The target was the DUF4303 domain-containing protein from Bacillales.

Target sequence: MGKNQLLEEMKKDMLREIQVAVKEIKLDESDEVCYISLLGTDYEPVLGLITLGIKSYRDKMIKEEHPQELWYLWNSGEMPVEYQVGLEKVLSSFQEKQEKFVEQIGDNEWEEYWEACQDVRFEVAYQLNSLDWSGILPVTSDFVLFSDWEAIDVENGDLERSIPKEKLLILKESSLA

Starting minibinder: MSRDELYQLYLTVADAVFIQSKASGITDKRERRKIRVKAFADAVKDPEKAVEFARKIMAEYVKENGYPYVLKQ

Here is the predicted structure of the unmutated complex.
Amino acid sequence: MGKNQLLEEMKKDMLREIQVAVKEIKLDESDEVCYISLLGTDYEPVLGLITLGIKSYRDKMIKEEHPQELWYLWNSGEMPVEYQVGLEKVLSSFQEKQEKFVEQIGDNEWEEYWEACQDVRFEVAYQLNSLDWSGILPVTSDFVLFSDWEAIDVENGDLERSIPKEKLLILKESSLA
Amino acid sequence: MSRDELYQLYLTVADAVFIQSKASGITDKRERRKIRVKAFADAVKDPEKAVEFARKIMAEYVKENGYPYVLKQ
């Protein structure tokens, strides 16, 4: 199977299975989910890690310090590993597809395919924002999905790539974006 | 190295590269990616040294900006 078809299959897998994967994360009864982050890495460029952002952690970050540099609030690496999961937890074939995809990318085309993976993952996050999450996770009223591969540069519009305008407006009105 | 450990190393390196590259005037994501790819490859070879270096970068960033950033241990 060619790398373009593998990428299309992985896009469909993500749209279908991310909601299944996040339910593998055990939440405390008081936990409220304020975001889902879809992380790509340089070695797993389509999807590596899915992170649940927990409201109590976000509130602590806001209360204790001065979030004039908002990227910290959106840094999925700040969440404990207990709030993180890989899609392979519920779909082992996804990791096999990603490995085969990466193996087919030549050195001289890596930049092009890295950008294509980012585009696909950002589109997946955008589309999943339209899903009704209230039956799946205990989400906050400002809940969003977004995609990352490094720290989110809020001033450079990185959140806007994944988040519908109406949800982004809610975040801006709360000084979170 | 476990998969979880590899993700934490990646994120640690990525944050340090992000902060250091911005301070150096590098705003292009493709240029930053090249720096990150090299830094992560080096970090895999010596993870403890890479974490120590990233903590130093992040501690200096927090000190200068008053921003609470804590590397996980």

Nothing was measured in a lab: every structure and effect described here was predicted by computation.

## Round 1

The starting design, as the first parent sequence, received R3->Y, L6->M and D15->L. On the target, E44 and E88 had formed salt bridges with the arginine, Y43 had touched the leucine, and N75 had hydrogen-bonded to the aspartate. Together the swaps were predicted to be neutral and were not kept. The tyrosine hydrogen-bonded to target E44 and the new leucine met W71, perhaps offsetting the lost bonds.

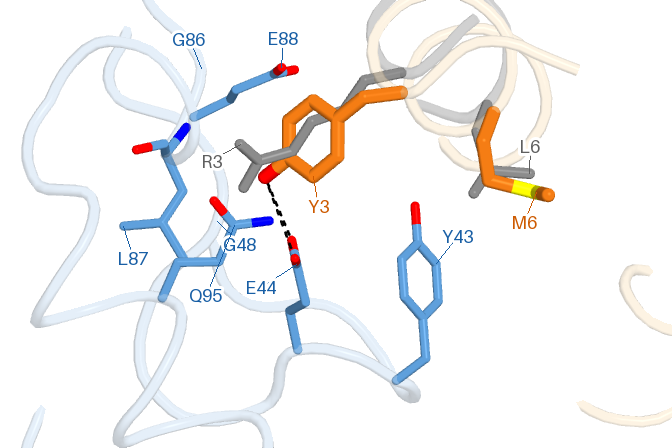
R3->Y and L6->M near target Y43, E44 and E88, with old side chains gray, new ones orange and target residues blue. Here and below, any dashes link polar atoms that lie close in one sampled model; the description keeps to bonds found in a majority of the models.

## Round 2

L6->A shortened the contact with target Y43, while F18->W enlarged a ring lying against target W71, A151 and D153. Computed binding went down. The tryptophan kept those partners and added E150, but the alanine made no lasting contact, and binder Y7 and Y10 lost hydrogen bonds to the target backbone. Either swap may have unsettled the binder's first helix.

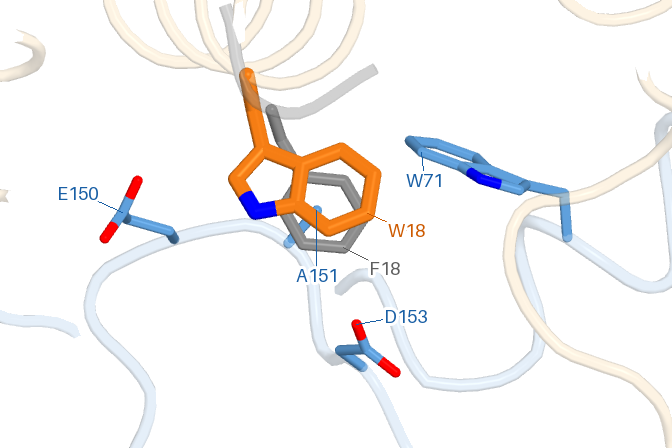
F18->W among target W71, E150, A151 and D153.

## Round 3

F18->I, K34->S and Y67->N replaced the ring beside target W71, a lysine grazing target E111, and a loop tyrosine resting on target E69 and Y72. The result was a large predicted loss. The binder could not be placed reliably, so its new contacts were unknown, though removing two aromatic surfaces at once was a plausible cause.

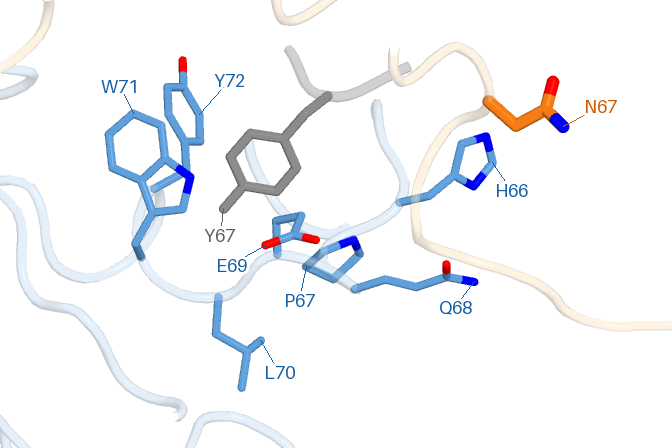
Y67->N overlaid on the parent's pose near target E69, W71 and Y72.

## Round 4

Y7->F was paired with R32->Y. Binder Y7 had hydrogen-bonded to target E44 and the G48 backbone, and binder R32 had formed a salt bridge with target E150. The modelled interaction got weaker. Both new rings preserved the old packing, but phenylalanine lacks the bonding hydroxyl and tyrosine lacks the charge, suggesting that these sites needed polar partners as well as bulk.

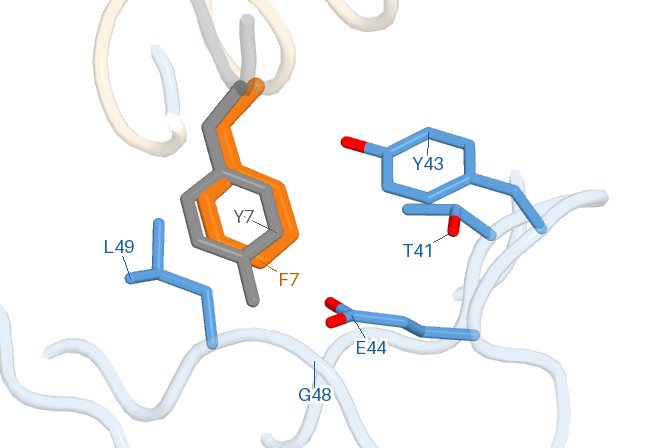
Y7->F beside target T41, Y43, E44, G48 and L49.

## Round 5

This round combined R32->N, P68->R and K72->Y. The original residues had, respectively, paired with target E150, brushed E65 and leaned on E78. The combination was predicted to diminish binding greatly. None of the replacements held a stable contact, and binder Y67 stopped packing against target E69. Withdrawing positive side chains from two glutamates, or losing the proline's rigidity, may have been responsible.

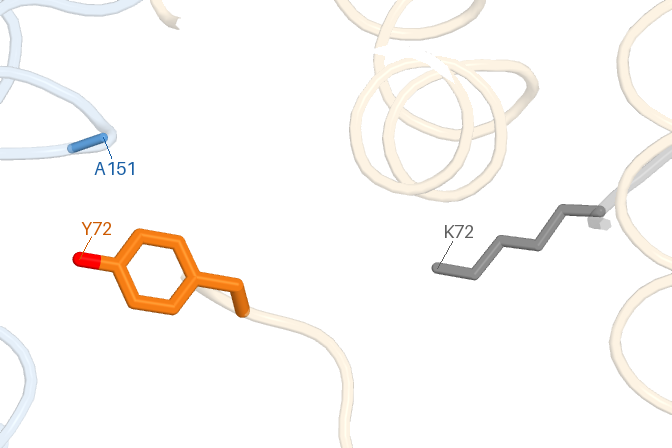
K72->Y and target A151, with the parent overlaid on the variant's pose.

## Round 6

R3->H, R30->E and R32->M altered arginines that had been paired with target acids: the first with E44 and E88, the second with E115 and the third with E150. Computed binding fell sharply, and no dependable bound arrangement emerged. The binder probably gave up too much positive charge for this acidic surface, and its new glutamate may have been repelled.

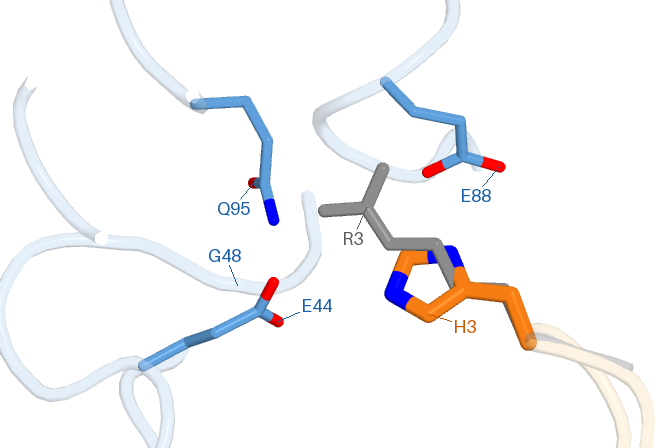
R3->H near target E44, E88 and Q95.

## Round 7

L6->F and D15->N changed the binder's contact with target Y43 and its hydrogen bond to target N75. The pair was predicted to be deleterious. The phenylalanine still met Y43, but the asparagine only skimmed the target. Binder Y7 lost its own contact with Y43, so the larger ring may have crowded it, although the two swaps were not tested apart.

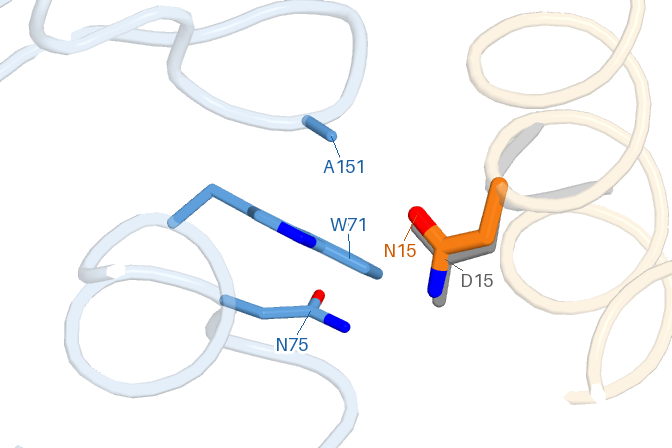
D15->N beside target W71, N75 and A151.

## Round 8

In the binder's second helix, R32->L and R36->K replaced arginines that both formed salt bridges with target E150, the latter also reaching D42. A large predicted loss followed, with the binder's position left uncertain. Lysine retains the charge but not arginine's broad hydrogen-bonding group, and it may have been unable to hold this acidic patch once the neighboring charge was gone.

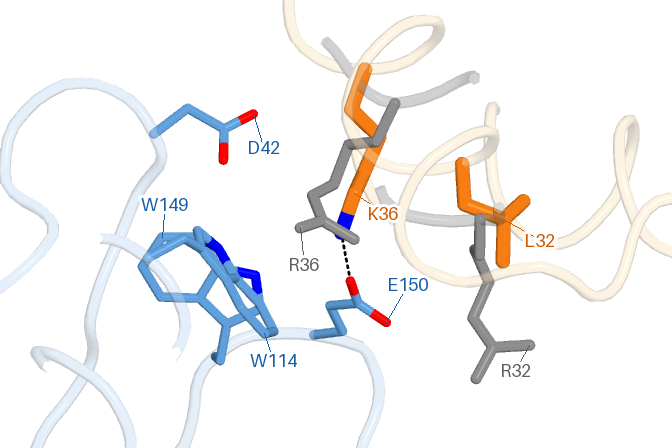
R36->K and R32->L near target D42, W149 and E150.

## Round 9

Y10->P came with Y67->K and P68->R. Binder Y10 had lain along target T41, D42 and Y43, hydrogen-bonding to D42 and the W149 backbone. The two loop residues had touched target E69, Y72 and, faintly, E65. The modelled interaction became far weaker and gave no trustworthy structure. Proline tends to break helices, which could have compounded the removal of both tyrosines.

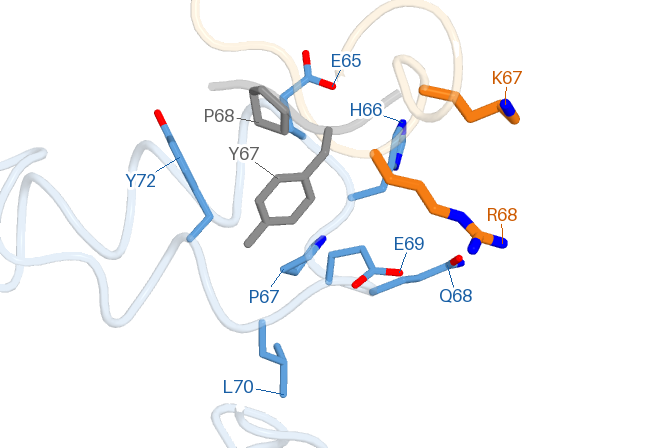
Y67->K and P68->R overlaid on the parent's pose near target E65, E69 and Y72.

## Round 10

V37->R and V70->F were made in the still unchanged parent sequence. The first valine had touched target D42, while the second had no regular partner. The pair was predicted to boost binding and became the new parent sequence.

Binder R37 formed a salt bridge with target D107 and lay against W110, while F70 in the binder's loop made a backbone hydrogen bond to target Y72. Binder R32 also gained a salt bridge to target D153, although binder Y7 lost its bonds to E44 and G48. Better charge pairing, a better seated loop or both could explain the gain.

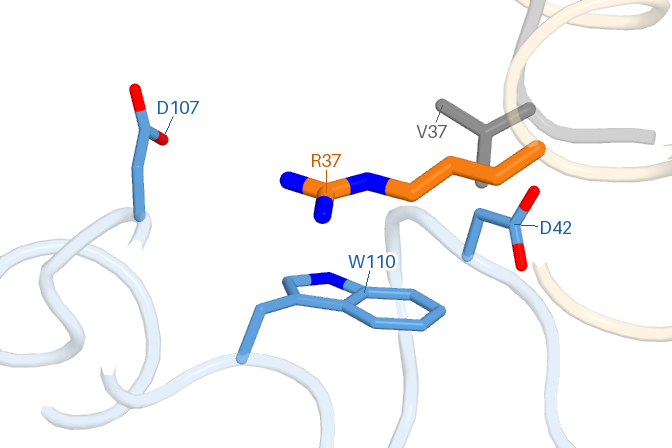
V37->R with target D42, D107 and W110.

## Round 11

R3->L alone replaced the arginine bridging target E44 and E88. Computed binding went up, and the swap was carried forward. The leucine rested against both glutamates, and binder Y7 recovered its hydrogen bonds to target E44 and the G48 backbone. The salt bridges from position 3 were apparently dispensable, perhaps because a shorter, neutral residue left E44 free for position 7.

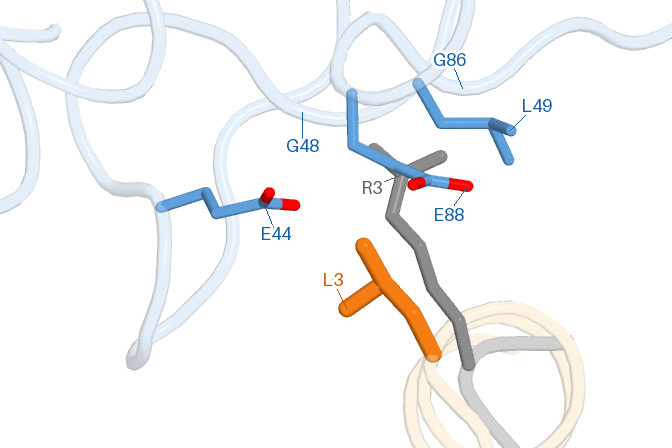
R3->L beside target E44, G48 and E88.

## Round 12

Y7->R, D15->N and S21->A were introduced together. The tyrosine had bonded to target E44 and G48, the aspartate had bonded to target N75 while sitting near the like-charged E78, and the serine had no consistent contact. The set was predicted to be beneficial and became the parent sequence.

Binder R7 formed salt bridges with target E44 and E88 and kept the bond to the G48 backbone. Binder N15 still bonded to target N75, now without a negative charge near E78, and the alanine stayed out of the interface. Improved electrostatics was the likely reason, but no single swap could be credited, and D15->N had also been part of the predicted loss in round 7.

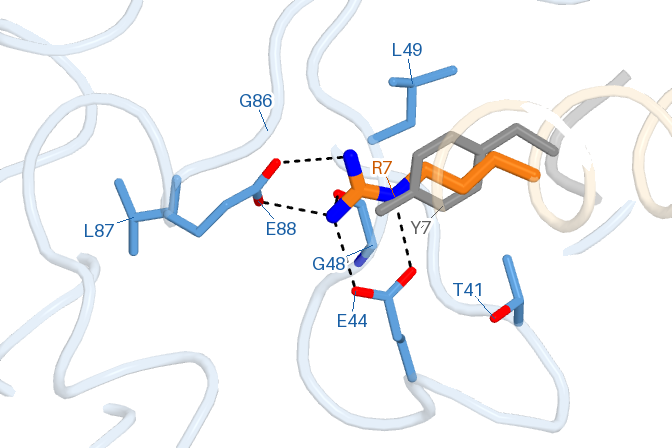
Y7->R among target E44, G48, L49 and E88.

## Round 13

Y10->H changed a ring that now touched target L39, T41, D42 and W149. Computed binding stayed about level, and the parent sequence was retained. Histidine packed only against T41 but preserved the hydrogen bond to the W149 backbone, so a smaller polar ring seemed sufficient here.

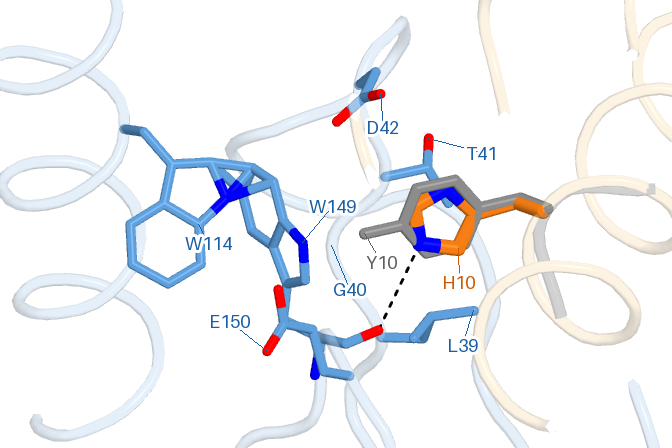
Y10->H near target L39, T41, D42 and W149.

## Round 14

F18->Y added a hydroxyl to the ring facing target W71, A151 and D153. The swap was predicted to be neutral and was set aside. Tyrosine remained against W71 and A151 but no longer met D153, which suggested that the shared aromatic ring supplied most of the useful contact.

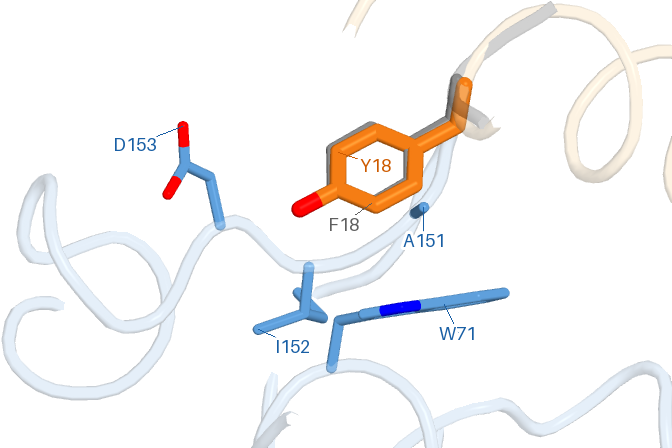
F18->Y beside target W71, A151 and D153.

## Round 15

R30->K exchanged an arginine paired with target E111 and E115 for another basic residue. The modelled interaction was essentially unchanged, so the parent sequence stood. The lysine only grazed E115, but binder R33 gained a salt bridge to target E150. Neighboring basic residues may therefore have compensated.

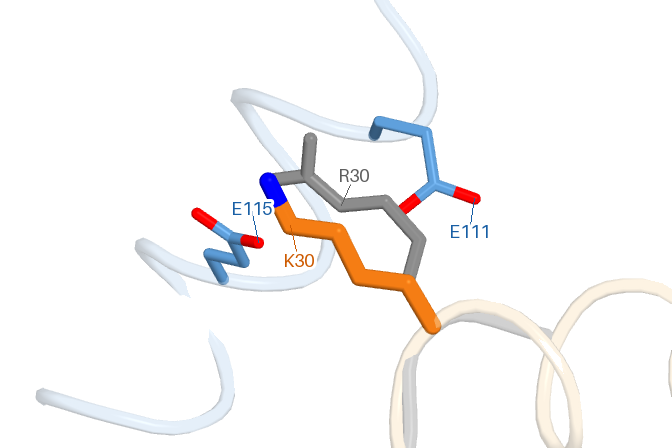
R30->K with target E111 and E115.

## Round 16

N15->P and Y67->K replaced the asparagine bonded to target N75 and the tyrosine lying against target K63, E69 and Y72. The outcome was a predicted loss, and neither swap was kept. The proline touched target W71 and N75 without the hydrogen bond, the lysine found no stable partner, and binder R7 lost hold of target G48. A distorted first helix, a loosened loop or both were plausible causes.

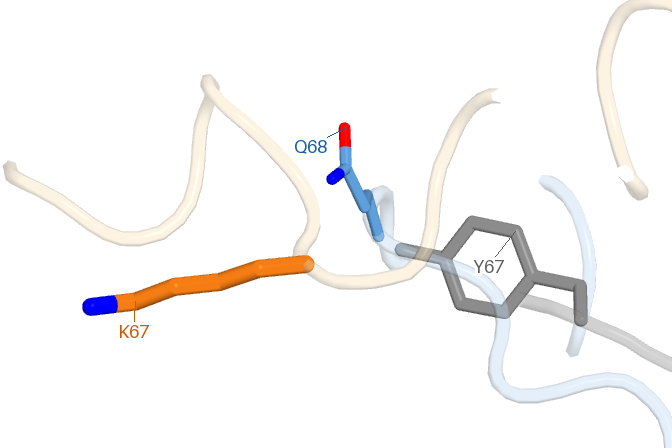
Y67->K and target Q68, with the parent overlaid on the variant's pose.

## The resulting design and the target's preferences

The best design came from round 12 and carried R3->L, Y7->R, D15->N, S21->A, V37->R and V70->F. It showed a large predicted gain over the start, and its interface was modelled with confidence.

Final sequence: MSLDELRQLYLTVANAVFIQAKASGITDKRERRKIRRKAFADAVKDPEKAVEFARKIMAEYVKENGYPYFLKQ

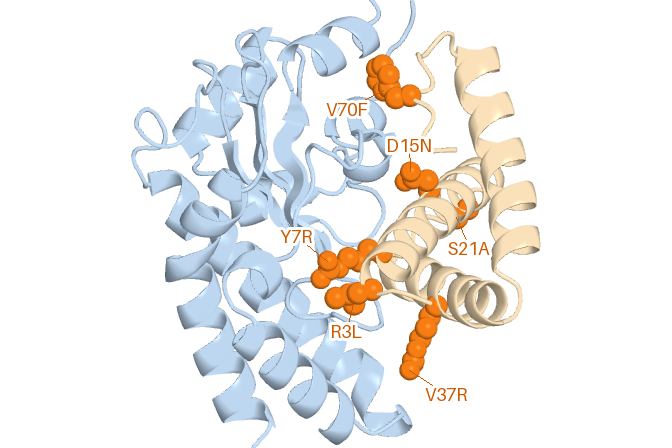
The whole final complex, with the target pale blue, the binder pale orange and side chains that differ from the start as orange spheres.

The predictions favored positive charge placed precisely against this acidic target. On the binder's first helix, that meant arginine at position 7 for target E44 and E88, leucine at 3, and a neutral hydrogen-bonding residue at 15 for target N75. Rings suited position 10, near target T41 and W149, and position 18, against target W71, with histidine and tyrosine tolerated respectively.

On the second helix, they favored basic residues at 29, 30, 32, 33 and 36, facing target D42, E111, E115, E150, D153 and D158, with lysine acceptable at 30. Binder R37 ended up against target W110, without its earlier salt bridge. The loop was best served by aromatic residues, with binder Y67 on target K63, E69 and Y72, and binder F70 on target Y57, K60 and M61.

The predictions argued against prolines in the first helix, stripping charge from the second, and replacing binder R32 or Y67. Every variant with such a change diminished computed binding, although each carried several swaps, so the individual costs remained uncertain.